Mutating a nanobody against the bacterial ribonuclease VapC

Target, VapC: MVALPDLVLDTHACIFALVAPHRLGRRARAAMRRVEQGRETAWIPAVVLAEVALLRELRRIDIGHADVRDALEEIPSLRFLPLDLPQLDEFVAAGAIREAFDRLIIAAARSVGAKLVTRDARIQESGLVQTVWD

Starting nanobody: QVQLQESGGGLVQAGGSLRLSCAASGRTDDIYLVGWFRQAPGKEREFVAAVRWYSSRTYNADSVKGRFTISRDNAKNTVSLQMNSLKPEDTAVYYCAASESLLLKRSLFGYWGQGTQVTVSS

In silico complex, binder last:
């Protein structure tokens, strides 16, 4: 099996790709096109699913856990990334990031050597992970 | 900036077949789903079938399973709906629709054709 360049989606990127693709940055939208084409794999970390569920509970978004699960079943190049010890090792190393969910998402991307699809300027400027947006 | 044009509608006897086509033009790079919806007089528009633009994955409403087959011709940027064993209750205006979203939900289809009439007589 040939390893392809891999992406990790942060929570906003995941939501936008699923229901609001016009809100993706130019390079993020191009990356998601390659994912739908089967040319790249995008990983959705466990913490992103947790955050989607939380945002739905708070009525901040209109999609929920079931919608993300449907997408994972239907799009083979969209893959679930379980939380594991290598991610927690990267979490420990990423102490400069104070918000726990952001830190776990960066850790997920670092643990698999993936680019992080994110619009968050602080993450983009951190140098902790290569990012994709505009 | 995607334009969709349906063709292939018409009058057919119950038990017969029709093949609908939908030609997509314009900026189609970000179209992920193309599907067919239908609207009978006095009823709401309902989902019929969809196909993922870049994969072979298809979806059918229960009411048409086993009778209708959706397919895509990548070379021609067209999607077809083969309708077999047609019944009078299949009579409707059939609309091609396209979505730039990864989820298959009716509300996320942002591009619509003008519709083509299918009439199935007894």
């Amino acid at each position: 099996m040939v390893a392809l360049p891999d992406l990790v989606l942060d929570t906003h990127a995941c939501i936008f790709a699923l229901v609001a693709p016009h809100r993706l940055g130019r390079r993020a939208r191009a990356a998601m096109r390659r994912v739908e084409q089967g040319r790249e794999t995008a990983w959705i970390p466990a913490v992103v699913l947790a955050e989607v569920a939380l945002l739905r509970e708070l009525r901040r978004i209109d999609i929920g856990h079931a919608d993300v699960r449907d997408a994972l079943e239907e799009i083979p190049s969209l893959r679930f990334l379980p939380l594991d010890l290598p991610q927690l090792d990267e979490f420990v190393a990423a102490g400069a990031i104070r918000e726990a969910f952001d830190r776990l998402i960066i850790a997920a991307a670092r643990s698999v050597g993936a680019k992080l699809v994110t619009r968050d300027a602080r993450i983009q400027e951190s140098g902790l992970v290569q990012t994709v947006w505009d | 900036q995607v334009q969709l044009q349906e063709s292939g509608g018409g009058l057919v006897q119950a038990g017969g077949s029709l093949r609908l086509s939908c030609a997509a033009s314009g900026r189609t790079d970000d179209i992920y789903l193309v599907g067919w919806f239908r609207q009978a007089p006095g009823k709401e528009r309902e989902f019929v079938a969809a196909v993922r633009w870049y994969s072979s994955r298809t979806y059918n409403a229960d009411s048409v399973k086993g009778r209708f087959t959706i397919s895509r011709d990548n070379a021609k940027n067209t999607v077809s709906l083969q309708m077999n064993s047609l019944k009078p209750e299949d009579t409707a205006v059939y609309y091609c629709a396209a979505s730039e979203s990864l989820l298959l939900k009716r509300s996320l289809f942002g591009y619509w054709g003008q519709g083509t009439q299918v009439t199935v007589s007894s």

The site on VapC was largely helical. Its hydrophobic residues A17, L18, V19, P21, M32 and I75 were accompanied by basic R29 and R33 and acidic E36, D67 and E74. The nanobody's CDR1 faced the arginines, CDR2 faced E36 and E74, and CDR3 covered the hydrophobic patch and reached D67. Numbering is sequential along each chain, not by an antibody scheme. All structures and binding outcomes here are predictions, with no measurements behind them.

Carrying S101A and K105R in CDR3, the binder formed a stronger predicted interaction than the starting design. Serine 101 had only grazed the target, whereas alanine rested against its V19 and P21, plausibly a better match for nonpolar surface. Arginine 105 kept the lysine's salt bridge to target D67. Either mutation could have helped, and both entered the running best.

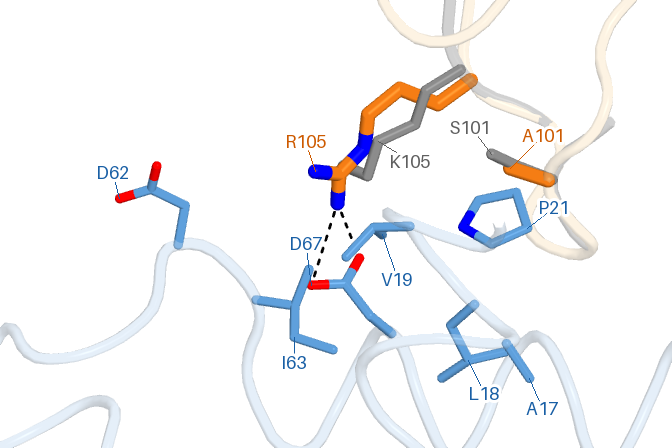
S101A and K105R near target V19, P21 and D67, with old side chains gray, new ones orange and target residues blue. Dashes in these pictures mark polar contacts in a single prediction; the text follows the consensus of the predictions, so the two can differ.

As a result of Y54R in CDR2 and L102I in CDR3, predicted affinity fell, and the pair was dropped. Arginine 54 gained a salt bridge to target E36 but lost the tyrosine's contact with R33. Isoleucine 102 no longer reached target E36 or I75, and its backbone hydrogen bond moved from A17 to L18. Branching close to the backbone may fit poorly here.

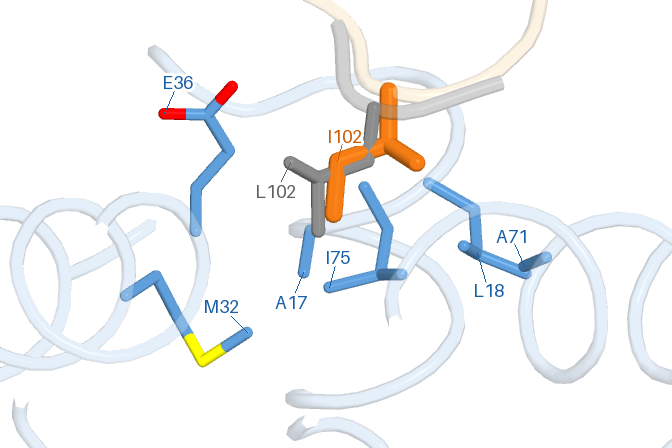
L102I among target A17, L18, E36 and I75.

The variant with R57K in CDR2 and L103E in CDR3 had lower modelled affinity than the running best and was set aside. Lysine 57 still touched target E74 but lost the hydrogen bond to the E73 backbone. Glutamate 103 preserved the contacts with target L18 and V19, yet put a negative charge beside D67, where leucine had packed, suggesting repulsion.

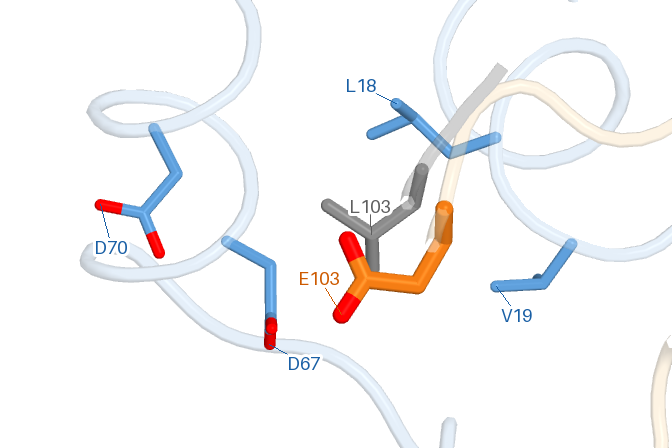
L103E beside target L18, V19 and D67.

Against the target, the form with L102F and R106P in CDR3 performed better in prediction and became the running best. Phenylalanine 102 kept the backbone hydrogen bond to target A17 and exchanged contact with E36 for M32 and V35, more natural partners for a nonpolar ring. Position 106 made no lasting contact either way, although proline might have stiffened the loop.

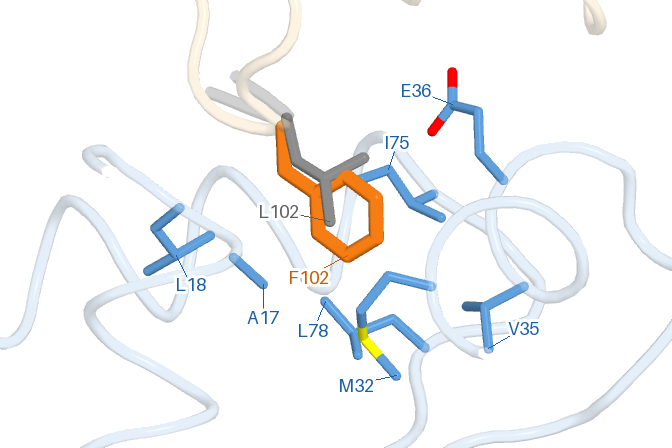
L102F among target A17, M32, V35, E36 and I75.

R52L in CDR2 with R105Q in CDR3 was predicted to weaken binding greatly and was discarded. Arginine 52 had formed salt bridges with target E36 and E74, and arginine 105 with D67. The mutant could not be placed reliably on the target, so its contacts were unknown, but the loss of charge pairing was a likely cause.

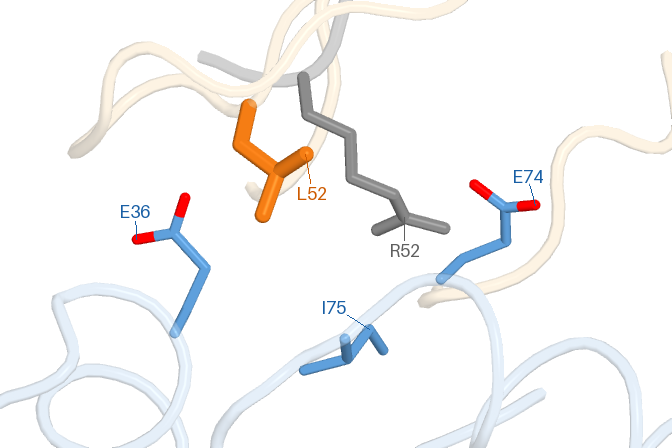
R52L with target E36, E74 and I75.

D29N in CDR1 with R105D in CDR3 disfavored computed binding, and neither was kept. Binder residue 29 only brushed target R33 before and after. Aspartate 105 lost the salt bridge to target D67, whose charge it now shared, making it the likelier culprit.

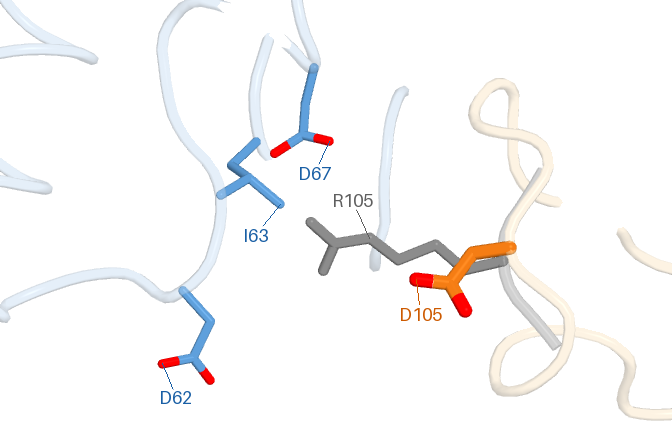
R105D near target D62, I63 and D67.

Carrying Y59R in CDR2 and L103P in CDR3, the binder had a far weaker predicted interaction, so the running best stood. Tyrosine 59 had hydrogen-bonded to target E74, while leucine 103 had packed against L18, V19 and D67 and bonded to the L18 backbone. No dependable model of the new complex emerged. Proline lacks an amide hydrogen and restricts the chain, so it may have disrupted that backbone pairing.

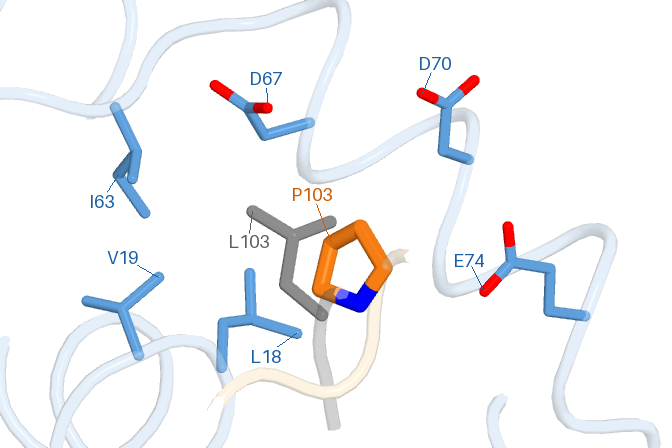
L103P with target L18, V19 and D67.

With A101W and F102I in CDR3, predicted affinity dropped sharply, and both were rejected. Tryptophan 101 spread across target V19, A20 and P21, while isoleucine 102 lost M32, V35 and the backbone bond to A17, pairing with L18 instead. Binder E100 also lost its salt bridge to target R29. The bulky ring, the branched isoleucine or both may have displaced the loop.

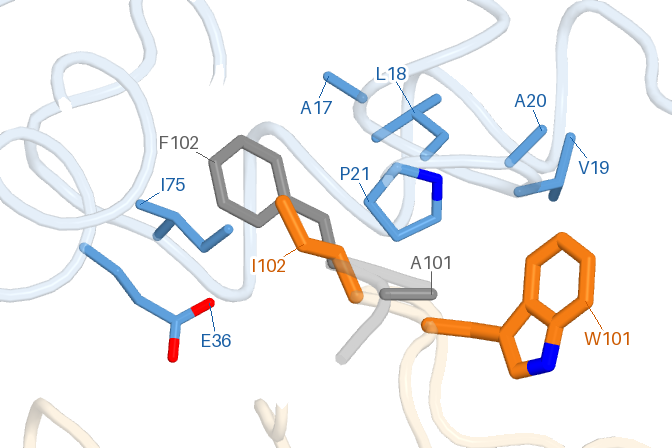
A101W and F102I along target A17 to P21 and I75.

The variant combining Y32F in CDR1 with the CDR3 reversions A101S, F102L and R105K had lower expected affinity and was not retained. Without its hydroxyl, binder residue 32 lost the hydrogen bond to the target R33 backbone. Serine 101 loosened the contact with target P21, leucine 102 gave up M32 and V35, and lysine 105 still paired with D67. No single loss could be blamed.

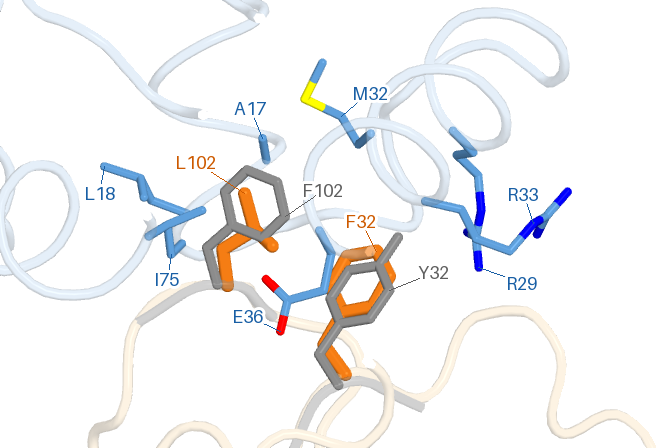
Y32F and F102L near target L18, M32, R33 and I75.

The form with R52N in CDR2 and F102Y in CDR3 was predicted to perform far worse than the running best, which stayed. Asparagine 52 lost the arginine's hold on target E36, E74 and I75. Tyrosine 102 added hydrogen bonds to the target L18 and M32 backbones but left V35. Removing the arginine again looked costly, although a hydroxyl among nonpolar residues could also have carried a penalty.

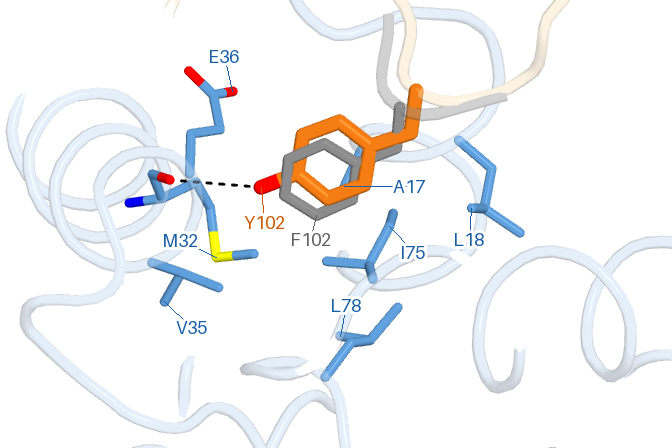
F102Y among target A17, L18, M32, V35 and I75.

S56G with Y59S, both in CDR2, was predicted to strengthen binding, and this design became the running best. Residue 56 had no stable target contact in either form, and serine 59 gave up the tyrosine's packing and hydrogen bond with target E74. The contacts did not explain the gain.

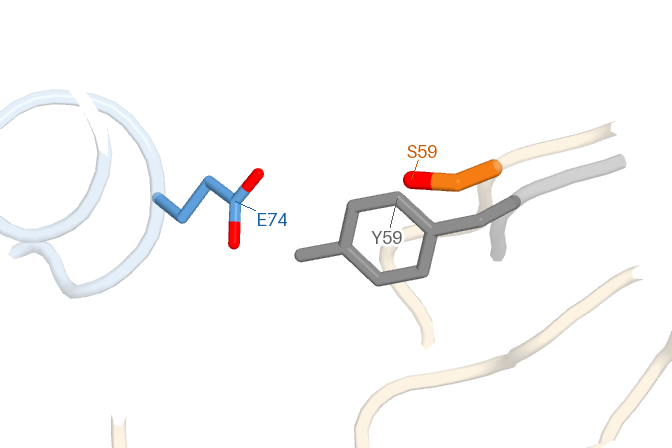
Y59S beside target E74.

Together, Y32A in CDR1, S59Y in CDR2, and F102L and L104F in CDR3 favored modelled binding, and all were carried forward. Tyrosine 59 recovered its contacts with target E74. Leucine 102 covered less hydrophobic surface than phenylalanine but bonded to the backbones of both target A17 and L18. Alanine 32 lost the bond to target R33, and residue 104 still only skimmed E74. The added hydrogen bonds may have outweighed the losses, but no mutation was tested alone.

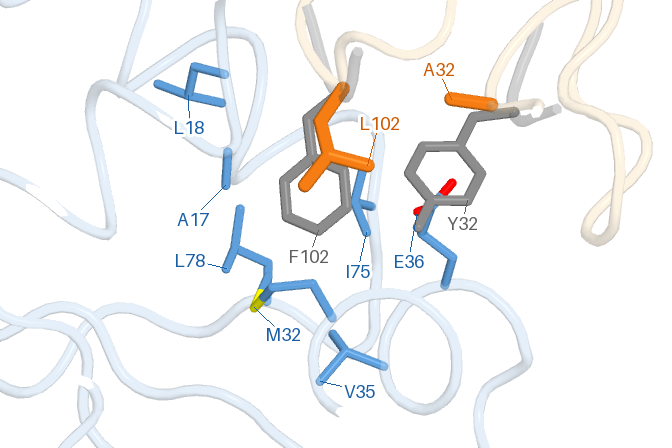
Y32A and F102L near target A17, L18, M32 and E36.

Carrying E100D and A101V in CDR3, the binder formed a much weaker computed interaction, and the pair was dropped. Aspartate 100 kept the salt bridge to target R29, and valine 101 touched P21 as well as V19. However, binder L102 lost its backbone bond to target A17, and binder D29 and D30 lost packing against the target arginines. A shorter acid and a bulkier neighbor may have shifted the binder's seating.

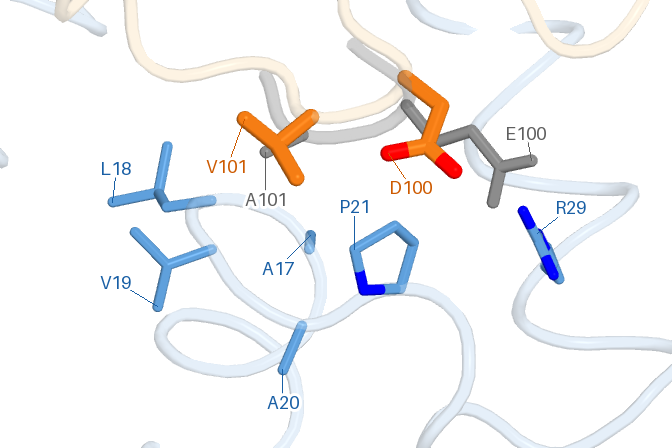
E100D and A101V near target A17, V19, P21 and R29.

As a result of Y54G in CDR2 and L102K in CDR3, expected affinity declined, and neither was adopted. Glycine 54 lost most of the ring's contact with target E36 and Q37. Lysine 102 gained a salt bridge to target E36 and a hydrogen bond to the M32 backbone, apparently too little to offset the lost packing or the cost of burying a charge.

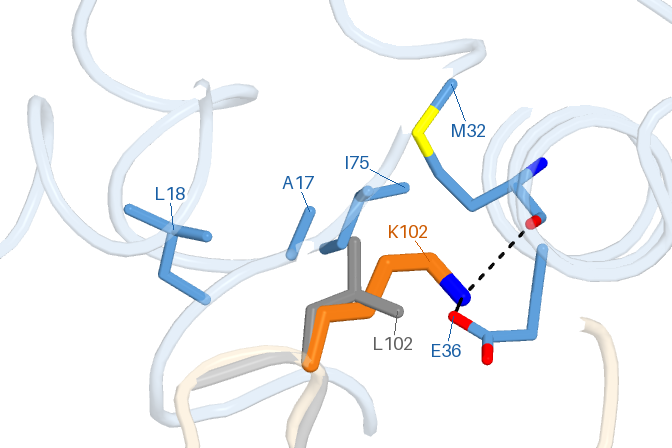
L102K among target L18, M32, E36 and I75.

The variant with D29E and D30E in CDR1 had about the same predicted affinity as the running best, which remained in place. Glutamate 29 made only glancing contact with target R33. Glutamate 30 lost the salt bridge to that arginine but kept the one to target R29 and added a backbone hydrogen bond there, perhaps an even trade.

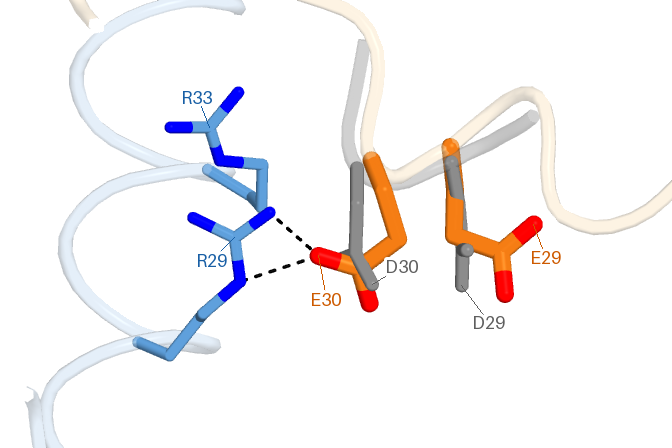
D29E and D30E facing target R29 and R33.

The best design overall carried Y32A, S56G, S101A, L104F, K105R and R106P. It was predicted to bind far better than the starting nanobody, with a confidently modelled interface.

Final nanobody: QVQLQESGGGLVQAGGSLRLSCAASGRTDDIALVGWFRQAPGKEREFVAAVRWYSGRTYNADSVKGRFTISRDNAKNTVSLQMNSLKPEDTAVYYCAASEALLFRPSLFGYWGQGTQVTVSS

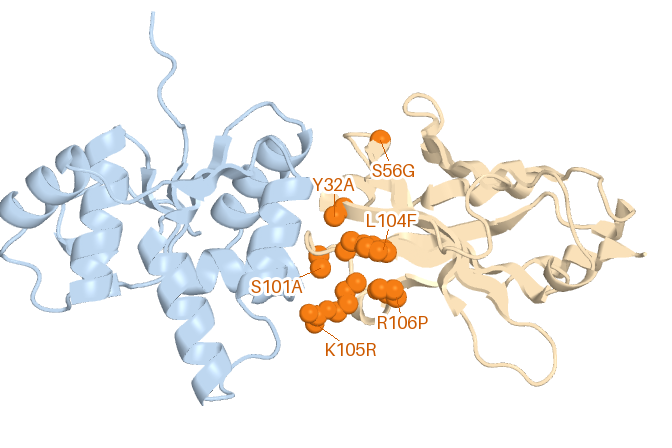
The final complex, with VapC pale blue, the nanobody pale orange and side chains that differ from the start as orange spheres.

The predictions favored a CDR3 whose backbone paired with target A17 and L18, with a small alanine at 101, leucine or phenylalanine at 102 depending on the other mutations, and leucine at 103. Around this hydrophobic center they favored complementary charges: binder R52 toward target E74, binder R105 toward target D67, and acids at binder 30 and 100 toward target R29. Tyrosine 54 supplied packing against target E36 and Q37, whereas the binder's tyrosines at 32 and 59 could each be spared in some combination.

The predictions disfavored designs that removed the positive charge at binder 52 or 105, replaced tyrosine 54, enlarged alanine 101, or placed isoleucine or lysine at 102 or glutamate or proline at 103. Because mutations always came in groups, each of these preferences remained an inference.